# Design review: a minibinder against a HicB-like antitoxin protein

The target is a HicB-like antitoxin domain-containing protein from unclassified Candidatus Dependentiae; the sequence may represent one domain.

Target sequence: MESKKKYKSLNYYLSLPWTYTVEQVSDKDKNKIYVVRVNELPGICTDATSLDEAIKLIKEPMKAAFEFYMENGEDIPQPVKEEDFKGNIAYRTTSRRHYLISKEAKEKEQSLSQVIDNLIDSALVHKHRSS

The site spans a helical face, neighbouring strands and adjoining loops. An 85-residue minibinder meets it mainly through its third and fourth helices.

Starting binder: QVRLRRDDLLSAFDLSGEEREAAIRRLLAEADEAIASARSASIAAFVKYIKRRLERLRDAGSDEIIRPLKRTMERMLRFFFERLR

A model of the two together, with the target as the first chain:
């Protein structure tokens, strides 16, 4: 019985919430490429002349990488998921910031957590929704 | 034993004109041999991907296209060659 490393299916790894960096590059002859890199898989990238094609093609080197990790008995890097974050944050800040959020909480009849959540939502949440 | 050398692959991106075309032609032939002799599917898949990058270099017309292609090739080759041992 194998007991050292247990892998899930290839489809499982392909379905994980990978993040991508896309770079569009043009030259003076109006040739254009899109380079797509998988942020969580070092060295895994592709390119194509359209973004749609590049997103489809990236699956090929991803599959090859998963197989290479499996053949070598290595842990496959996994993207972070929202559920991996429990919501506990250790935060040390200045007296000034602590005073300001406490004052806001009192004015709005909210908890400190509610004030912080509102600030985070206004600054970050709509910024990271799918465009 | 893989005949493709990391340094030869990367140096092709620094050549131009007929020298680059000759280097790409030779590297593509070496890639075909490596695929044919590959001992695993993952090795063959990575060499096929390297071939695709060389073909993109052949079609690239400017340093603005070649520079990012070289960077991504360098990262992929580091991944690949570290695992060949």
């Amino acid at each position: 019985m194998e007991s050292k490393k247990k892998y899930k299916s290839l489809n499982y790894y392909l379905s994980l919430p990978w993040t991508y960096t896309v770079e569009q590059v043009s030259d003076k002859d109006k040739n254009k490429i899109y380079v797509v890199r998988v942020n969580e898989l070092p060295g895994i990238c592709t390119d194509a002349t359209s973004l749609d094609e590049a997103i489809k093609l990236i699956k090929e080197p991803m599959k090859a990488a998963f197989e290479f990790y499996m053949e070598n008995g290595e842990d496959i890097p996994q993207p972070v998921k929202e559920e991996d974050f429990k919501g506990n944050i250790a935060y040390r800040t200045t007296s000034r910031r602590h005073y300001l959020i406490s004052k806001e909480a009192k004015e709005k009849e909210q908890s400190l957590s509610q004030v912080i959540d509102n600030l985070i939502d206004s600054a970050l949440v709509h910024k990271h929704r799918s465009s | 034993q893989v005949r493709l050398r990391r340094d030869d692959l990367l140096s092709a991106f620094d050549l131009s004109g007929e020298e680059r075309e000759a280097a790409i032609r030779r590297l593509l032939a070496e890639a075909d041999e490596a695929i044919a002799s590959a001992r695993s599917a993952s090795i063959a898949a990575f060499v096929k991907y390297i071939k695709r990058r060389l073909e993109r270099l052949r079609d690239a017309g400017s340093d603005e296209i070649i520079r990012p292609l070289k960077r991504t090739m360098e990262r992929m080759l580091r991944f690949f060659f570290e695992r060949l041992r």

Structures here are predictions, and every judgement of binding comes from computation rather than measurement. Target residues are labelled as such; all others belong to the binder.

## Trial 1: Ser42 and Tyr49

Asparagine in place of Ser42 and histidine in place of Tyr49 leave predicted affinity about level. These helix 3 swaps give up hydrogen bonds to target Glu71 and the target Cys45 backbone, while reaching target Ala64 and Glu60, perhaps in compensation. The starting design remains the running best.

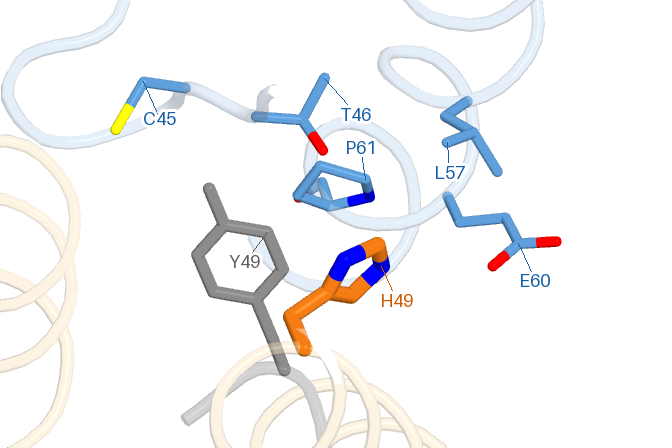
Histidine (orange) in place of Tyr49 (gray), with target Cys45, Glu60 and Pro61 (blue). The close-ups each come from a single predicted structure, whose polar contacts are dashed; the text follows the consensus of the predictions, so the two can differ.

## Trial 2: Ala41, Arg56 and Leu84

Leucine in place of Ala41, tryptophan in place of Arg56 and methionine in place of Leu84 give a poorer predicted binder. On helix 3, Trp56 lies against target Ile33 and Thr49 but cannot reproduce arginine's salt bridge to target Asp47, a plausible cost.

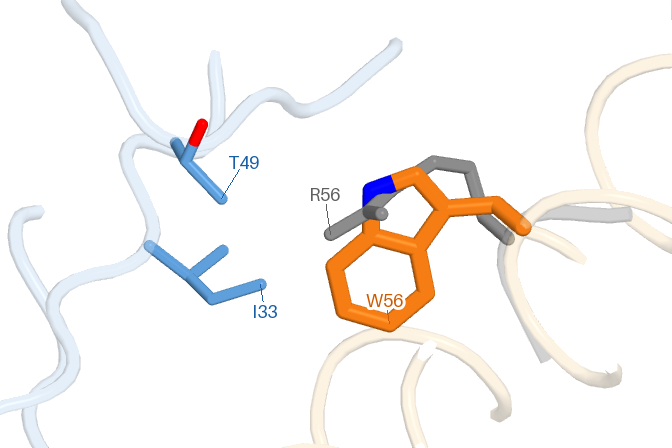
Tryptophan in place of Arg56 near target Ile33 and Thr49, with the old binder overlaid on the new pose.

## Trial 3: Tyr49 and Arg75

With glutamine in place of Tyr49 and glutamate in place of Arg75, predicted affinity is higher. Arg75, on helix 4, only grazes the target, whereas Glu75 forms a salt bridge with target Arg37. Gln49 keeps just the contact with target Pro61, so charge pairing seems the likelier benefit, though neither swap is isolated. Both carry forward.

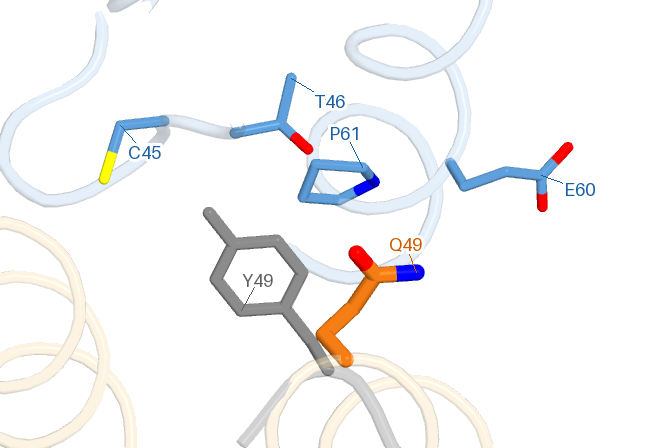
Glutamine in place of Tyr49, with target Cys45, Thr46 and Pro61.

## Trial 4: Glu75 and Met76

Serine in place of Glu75 and arginine in place of Met76 have a strongly negative predicted effect. The bridge to target Arg37 disappears, and Arg71 now sits near that like charge. Arg76 hydrogen-bonds to the target Gly43 backbone, but its added positive charge may suit this region badly.

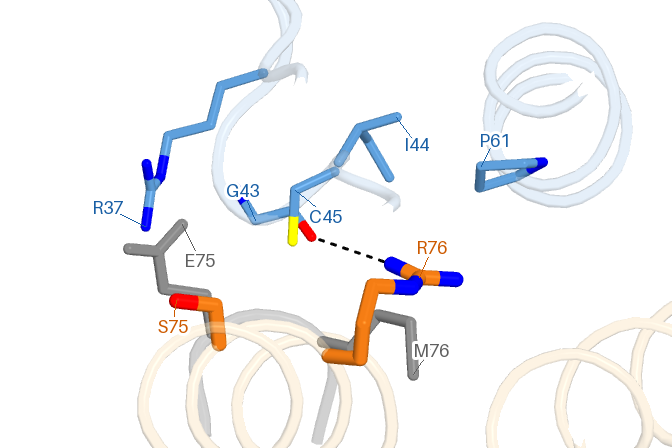
Arginine in place of Met76 and serine in place of Glu75, with target Arg37, Gly43 and Cys45.

## Trial 5: Phe46 and Leu69

Glutamine in place of Phe46 and alanine in place of Leu69 make a far poorer predicted binder. Phe46, on helix 3, nestles among target Ile44, Ala64, Ala65 and Phe68, a nonpolar patch that glutamine only skims. Ala69, on helix 4, no longer reaches target Ile33 or Asp47. Either loss could matter.

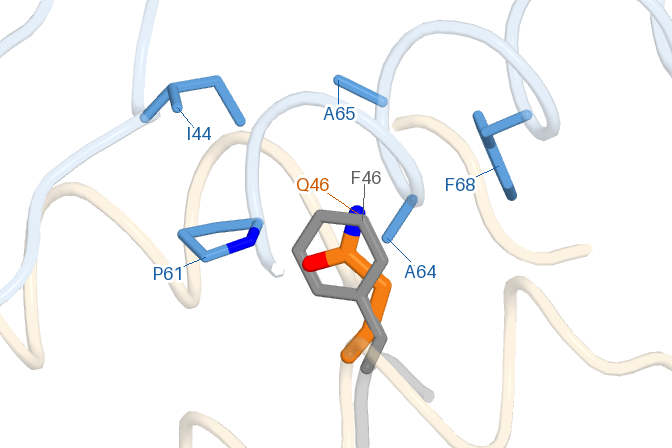
Glutamine in place of Phe46, with target Ile44, Ala64, Ala65 and Phe68.

## Trial 6: Ser42, Arg53 and Leu69

With methionine in place of Ser42, lysine in place of Arg53 and tyrosine in place of Leu69, predicted affinity is much lower. Lysine keeps the charge but loses the salt bridge to target Asp47. Tyr69 hydrogen-bonds there instead, leaving target Ile33, while Met42 loses serine's bond to target Glu71. The new contacts apparently fail to compensate.

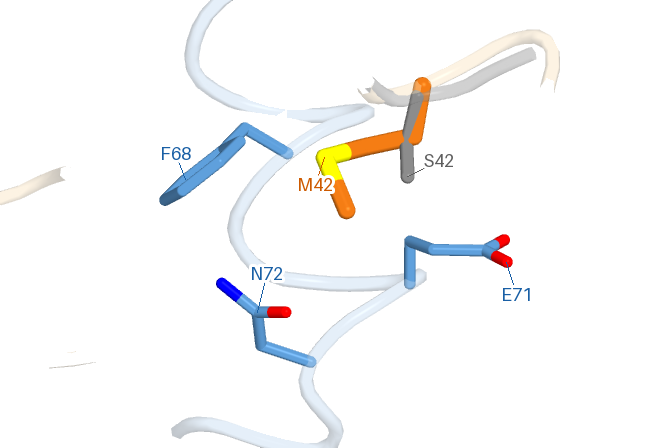
Methionine in place of Ser42 near target Phe68 and Glu71, with the old binder overlaid on the new pose.

## Trial 7: Ser42, Ile65 and Glu82

Alanine in place of Ser42, glutamine in place of Ile65 and proline in place of Glu82 have a roughly neutral predicted effect. Ala42 trades its predecessor's hydrogen bond for contact with target Ala64 and Phe68. Gln65 leaves target Lys32 and Ile33, and position 82 stays off the interface. Gains and losses may cancel; none of the swaps is kept.

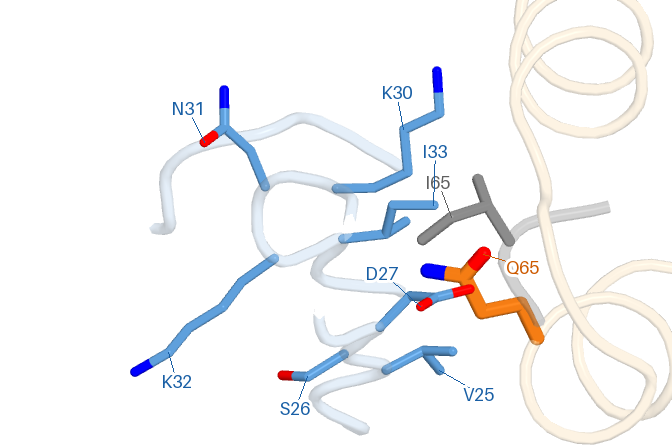
Glutamine in place of Ile65, with target Val25, Asp27 and Ile33.

## Trial 8: Phe46, Arg53 and Phe79

Serine in place of Phe46, tyrosine in place of Arg53 and leucine in place of Phe79 lower predicted affinity sharply. Both phenylalanines cover target Ile44, Ala65 and Phe68, and their smaller replacements largely vacate that patch, probably at heavy cost. Tyr53 also reduces the salt bridge with target Asp47 to hydrogen bonding.

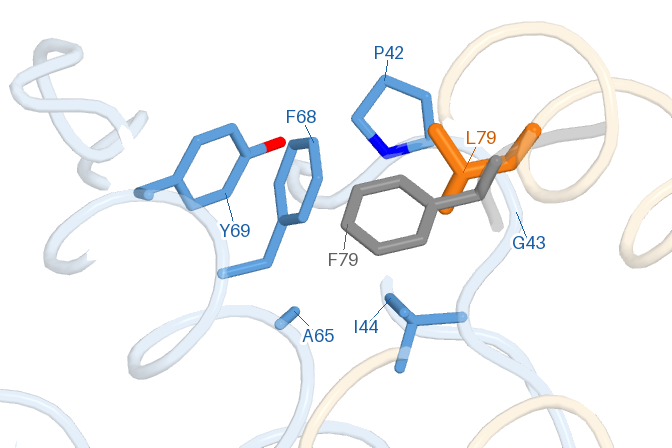
Leucine in place of Phe79, with target Ile44, Ala65, Phe68 and Tyr69.

## Trial 9: Arg52 and Arg53

For lysine in place of Arg52 and glutamate in place of Arg53, the predicted effect is negative. Glu53 puts an acid beside target Asp47, likely turning attraction into repulsion. Lys52 loosens a contact with target Leu57.

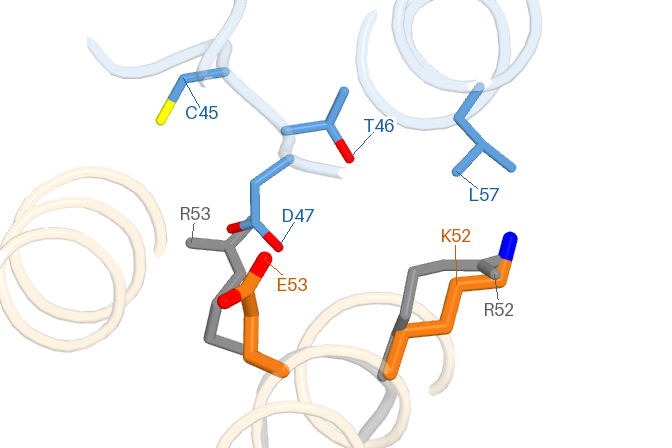
Glutamate in place of Arg53 and lysine in place of Arg52, with target Asp47 and Leu57.

## Trial 10: Ser42, Thr72 and Met76

Alanine in place of both Ser42 and Thr72, with serine in place of Met76, gives a better predicted binder. Ala42 exchanges the bond to target Glu71 for contact with target Phe68, while Ala72 and Ser76 only brush the surface around target Cys45. Smaller side chains may let helix 3 settle, since Gln49 now bonds to the target Cys45 backbone and Arg52 pairs with target Glu60. All three swaps join the running best.

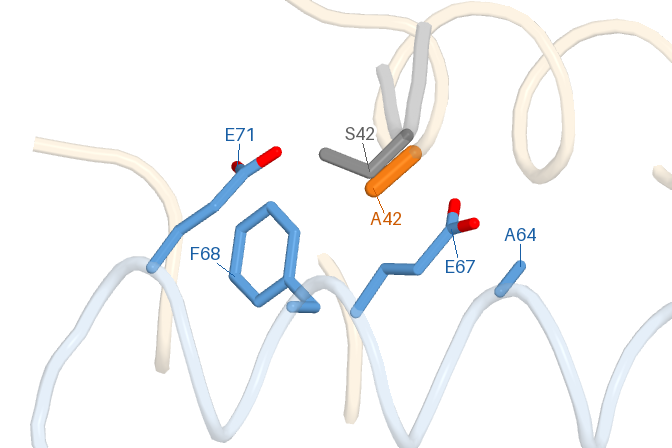
Alanine in place of Ser42, with target Glu67, Phe68 and Glu71.

## Trial 11: Lys48 and Ile65

With arginine in place of Lys48 and glutamine in place of Ile65, predicted affinity is lower. Arg48 gains a salt bridge to target Glu60, and Gln65 bonds to the target Asn31 backbone. However, Ser40 and Gln49 lose their hydrogen bonds to the target, which may outweigh those additions.

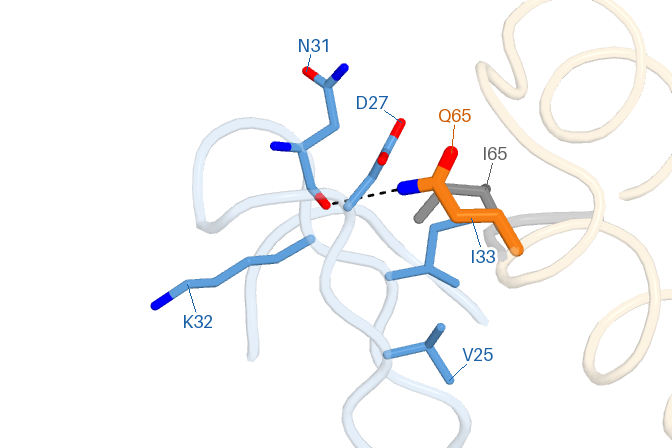
Glutamine in place of Ile65, with target Val25, Asn31 and Ile33.

## Trial 12: Ser40 and Pro68

Threonine in place of Ser40 and alanine in place of Pro68 leave predicted affinity essentially unchanged. Loop residue 40 loses its hydrogen bond to target Glu71, and Ala68 keeps target Val25 but not target Ile33. Neither lost contact seems essential, and the running best stands.

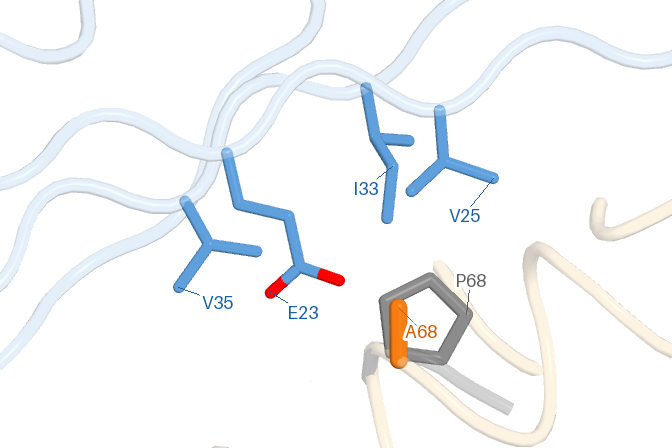
Alanine in place of Pro68, with target Val25 and Ile33.

## Trial 13: Arg56 and Glu64

Tyrosine in place of Arg56 and proline in place of Glu64 yield a poorer predicted binder. Tyrosine covers similar surface but lacks arginine's salt bridge and backbone hydrogen bond to target Asp47, again suggesting that bulk cannot replace charge here. Pro64 also has less contact with target Asp27.

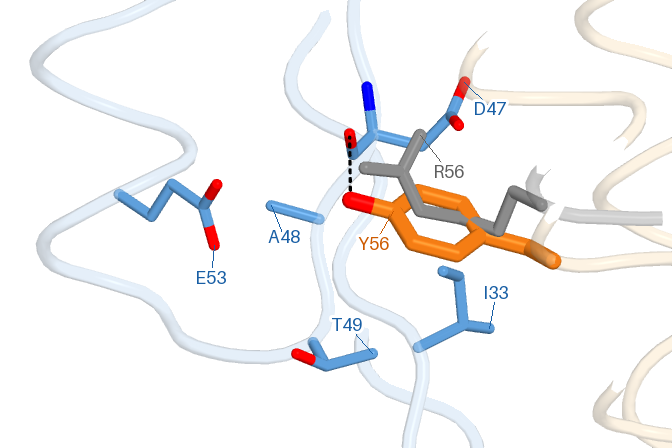
Tyrosine in place of Arg56, with target Ile33, Asp47 and Ala48.

## Trial 14: Arg6, Ala23 and Ile65

Proline in place of Arg6, threonine in place of Ala23 and glutamine in place of Ile65 have a negative predicted effect. Gln65 bonds to the target Asn31 backbone but leaves target Lys32. The other swaps lie off the interface in helices 1 and 2, so contacts cannot explain any part they play.

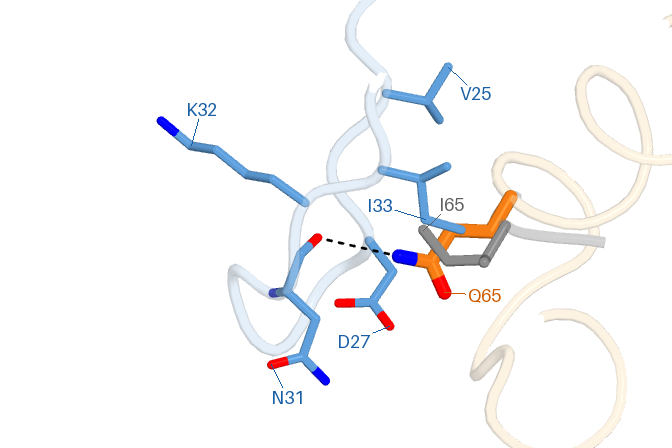
Glutamine in place of Ile65, with target Asp27, Asn31 and Lys32.

## Trial 15: Ala42 and Phe79

With glutamine in place of Ala42 and tryptophan in place of Phe79, predicted affinity is lower. Both retain the old contacts and add hydrogen bonds, to target Glu71 and Tyr69 respectively. Despite small losses elsewhere, the contacts do not readily explain this result.

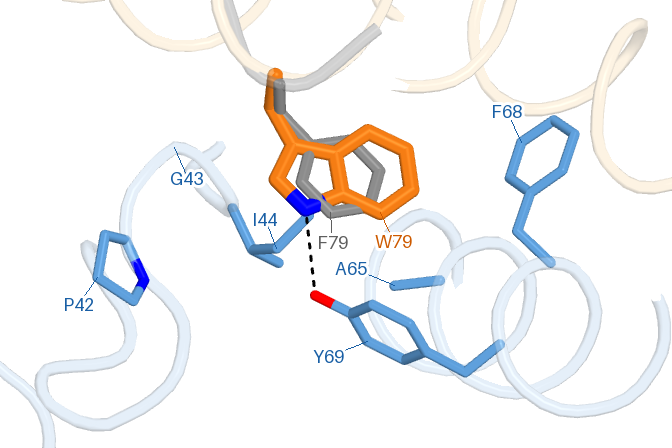
Tryptophan in place of Phe79, with target Ile44, Phe68 and Tyr69.

## Trial 16: Ile65 and Phe79

Valine in place of both Ile65 and Phe79 makes a much poorer predicted binder. Val65 falls short of target Asn31 and Lys32, and Val79 rests by target Pro42 and Gly43, abandoning target Ile44, Ala65 and Tyr69. Nonpolar character without enough reach seems insufficient.

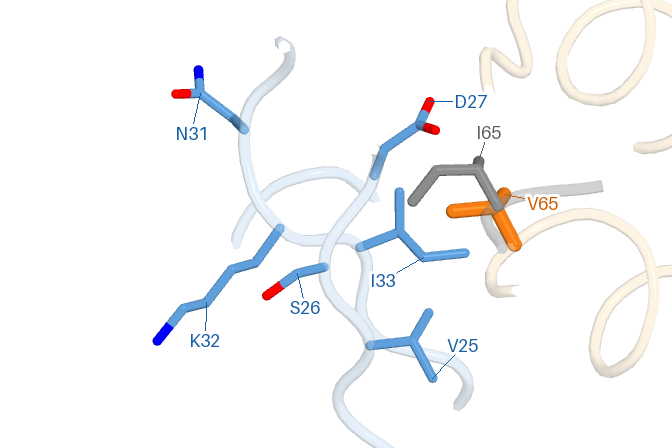
Valine in place of Ile65, with target Asn31, Lys32 and Ile33.

## Trial 17: Arg71 and Phe79

For leucine in place of Arg71 and tyrosine in place of Phe79, the predicted effect is negative. Leu71 forfeits helix 4's salt bridge to target Glu23. Tyr79 shifts from the nonpolar patch toward target Pro42, perhaps because its hydroxyl is awkward to bury.

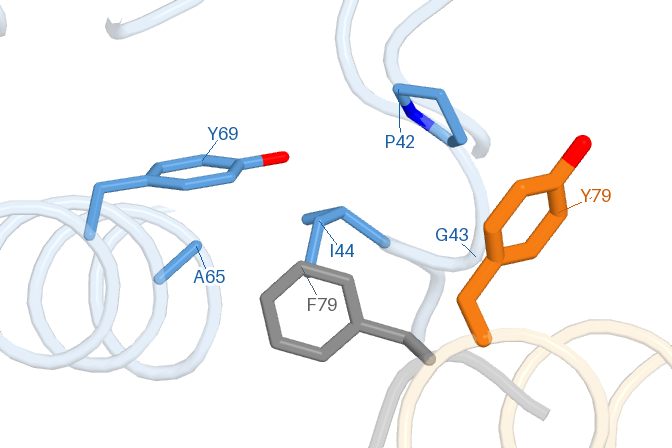
Tyrosine in place of Phe79, with target Pro42, Gly43 and Ile44.

## Trial 18: Ile43, Ile65 and Leu84

Threonine in place of Ile43, glutamine in place of Ile65 and isoleucine in place of Leu84 lower predicted affinity. Thr43 keeps little of isoleucine's contact with target Phe68, and Ile84 loses an already faint one. Gln65 again leaves target Lys32, and Arg52 loses its bridge to target Glu60. The cost may be shared.

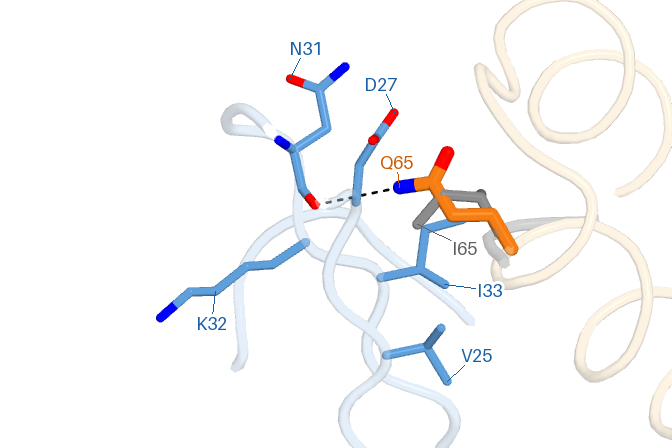
Glutamine in place of Ile65, with target Asp27, Lys32 and Ile33.

## What this target wants from a binder

The overall best comes from trial 10 and is a far better predicted binder than the start. It carries Ala42, Gln49, Ala72, Glu75 and Ser76, and its interface is modelled with confidence.

Final binder: QVRLRRDDLLSAFDLSGEEREAAIRRLLAEADEAIASARSAAIAAFVKQIKRRLERLRDAGSDEIIRPLKRAMEESLRFFFERLR

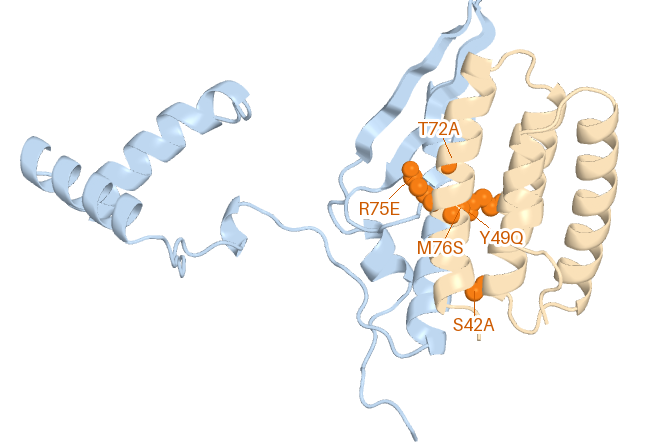
The final complex, with the target pale blue, the binder pale orange and side chains changed from the start as orange spheres.

Because swaps come in groups, single-position preferences are inferences. The predictions favor phenylalanine at 46 and 79, supported by Ile43, over the patch formed by target Ile44, Ala65, Phe68 and Tyr69. They also favor aliphatic Ile65 and Leu69 against target Ile33.

Around this core, they favor complementary charges: Arg53 and Arg56 for target Asp47, Arg52 for target Glu60, Arg71 for target Glu23, and Glu75 for target Arg37. Small residues at 42, 72 and 76 do well together, with Gln49 reaching the target backbone.

The predictions argue against shrinking either phenylalanine, putting tyrosine or tryptophan at 79, replacing the arginines facing target Asp47, or adding positive charge near target Arg37. Glutamine at 65 never accompanies an improvement, and extra hydrogen bonds alone are a poor guide to predicted affinity.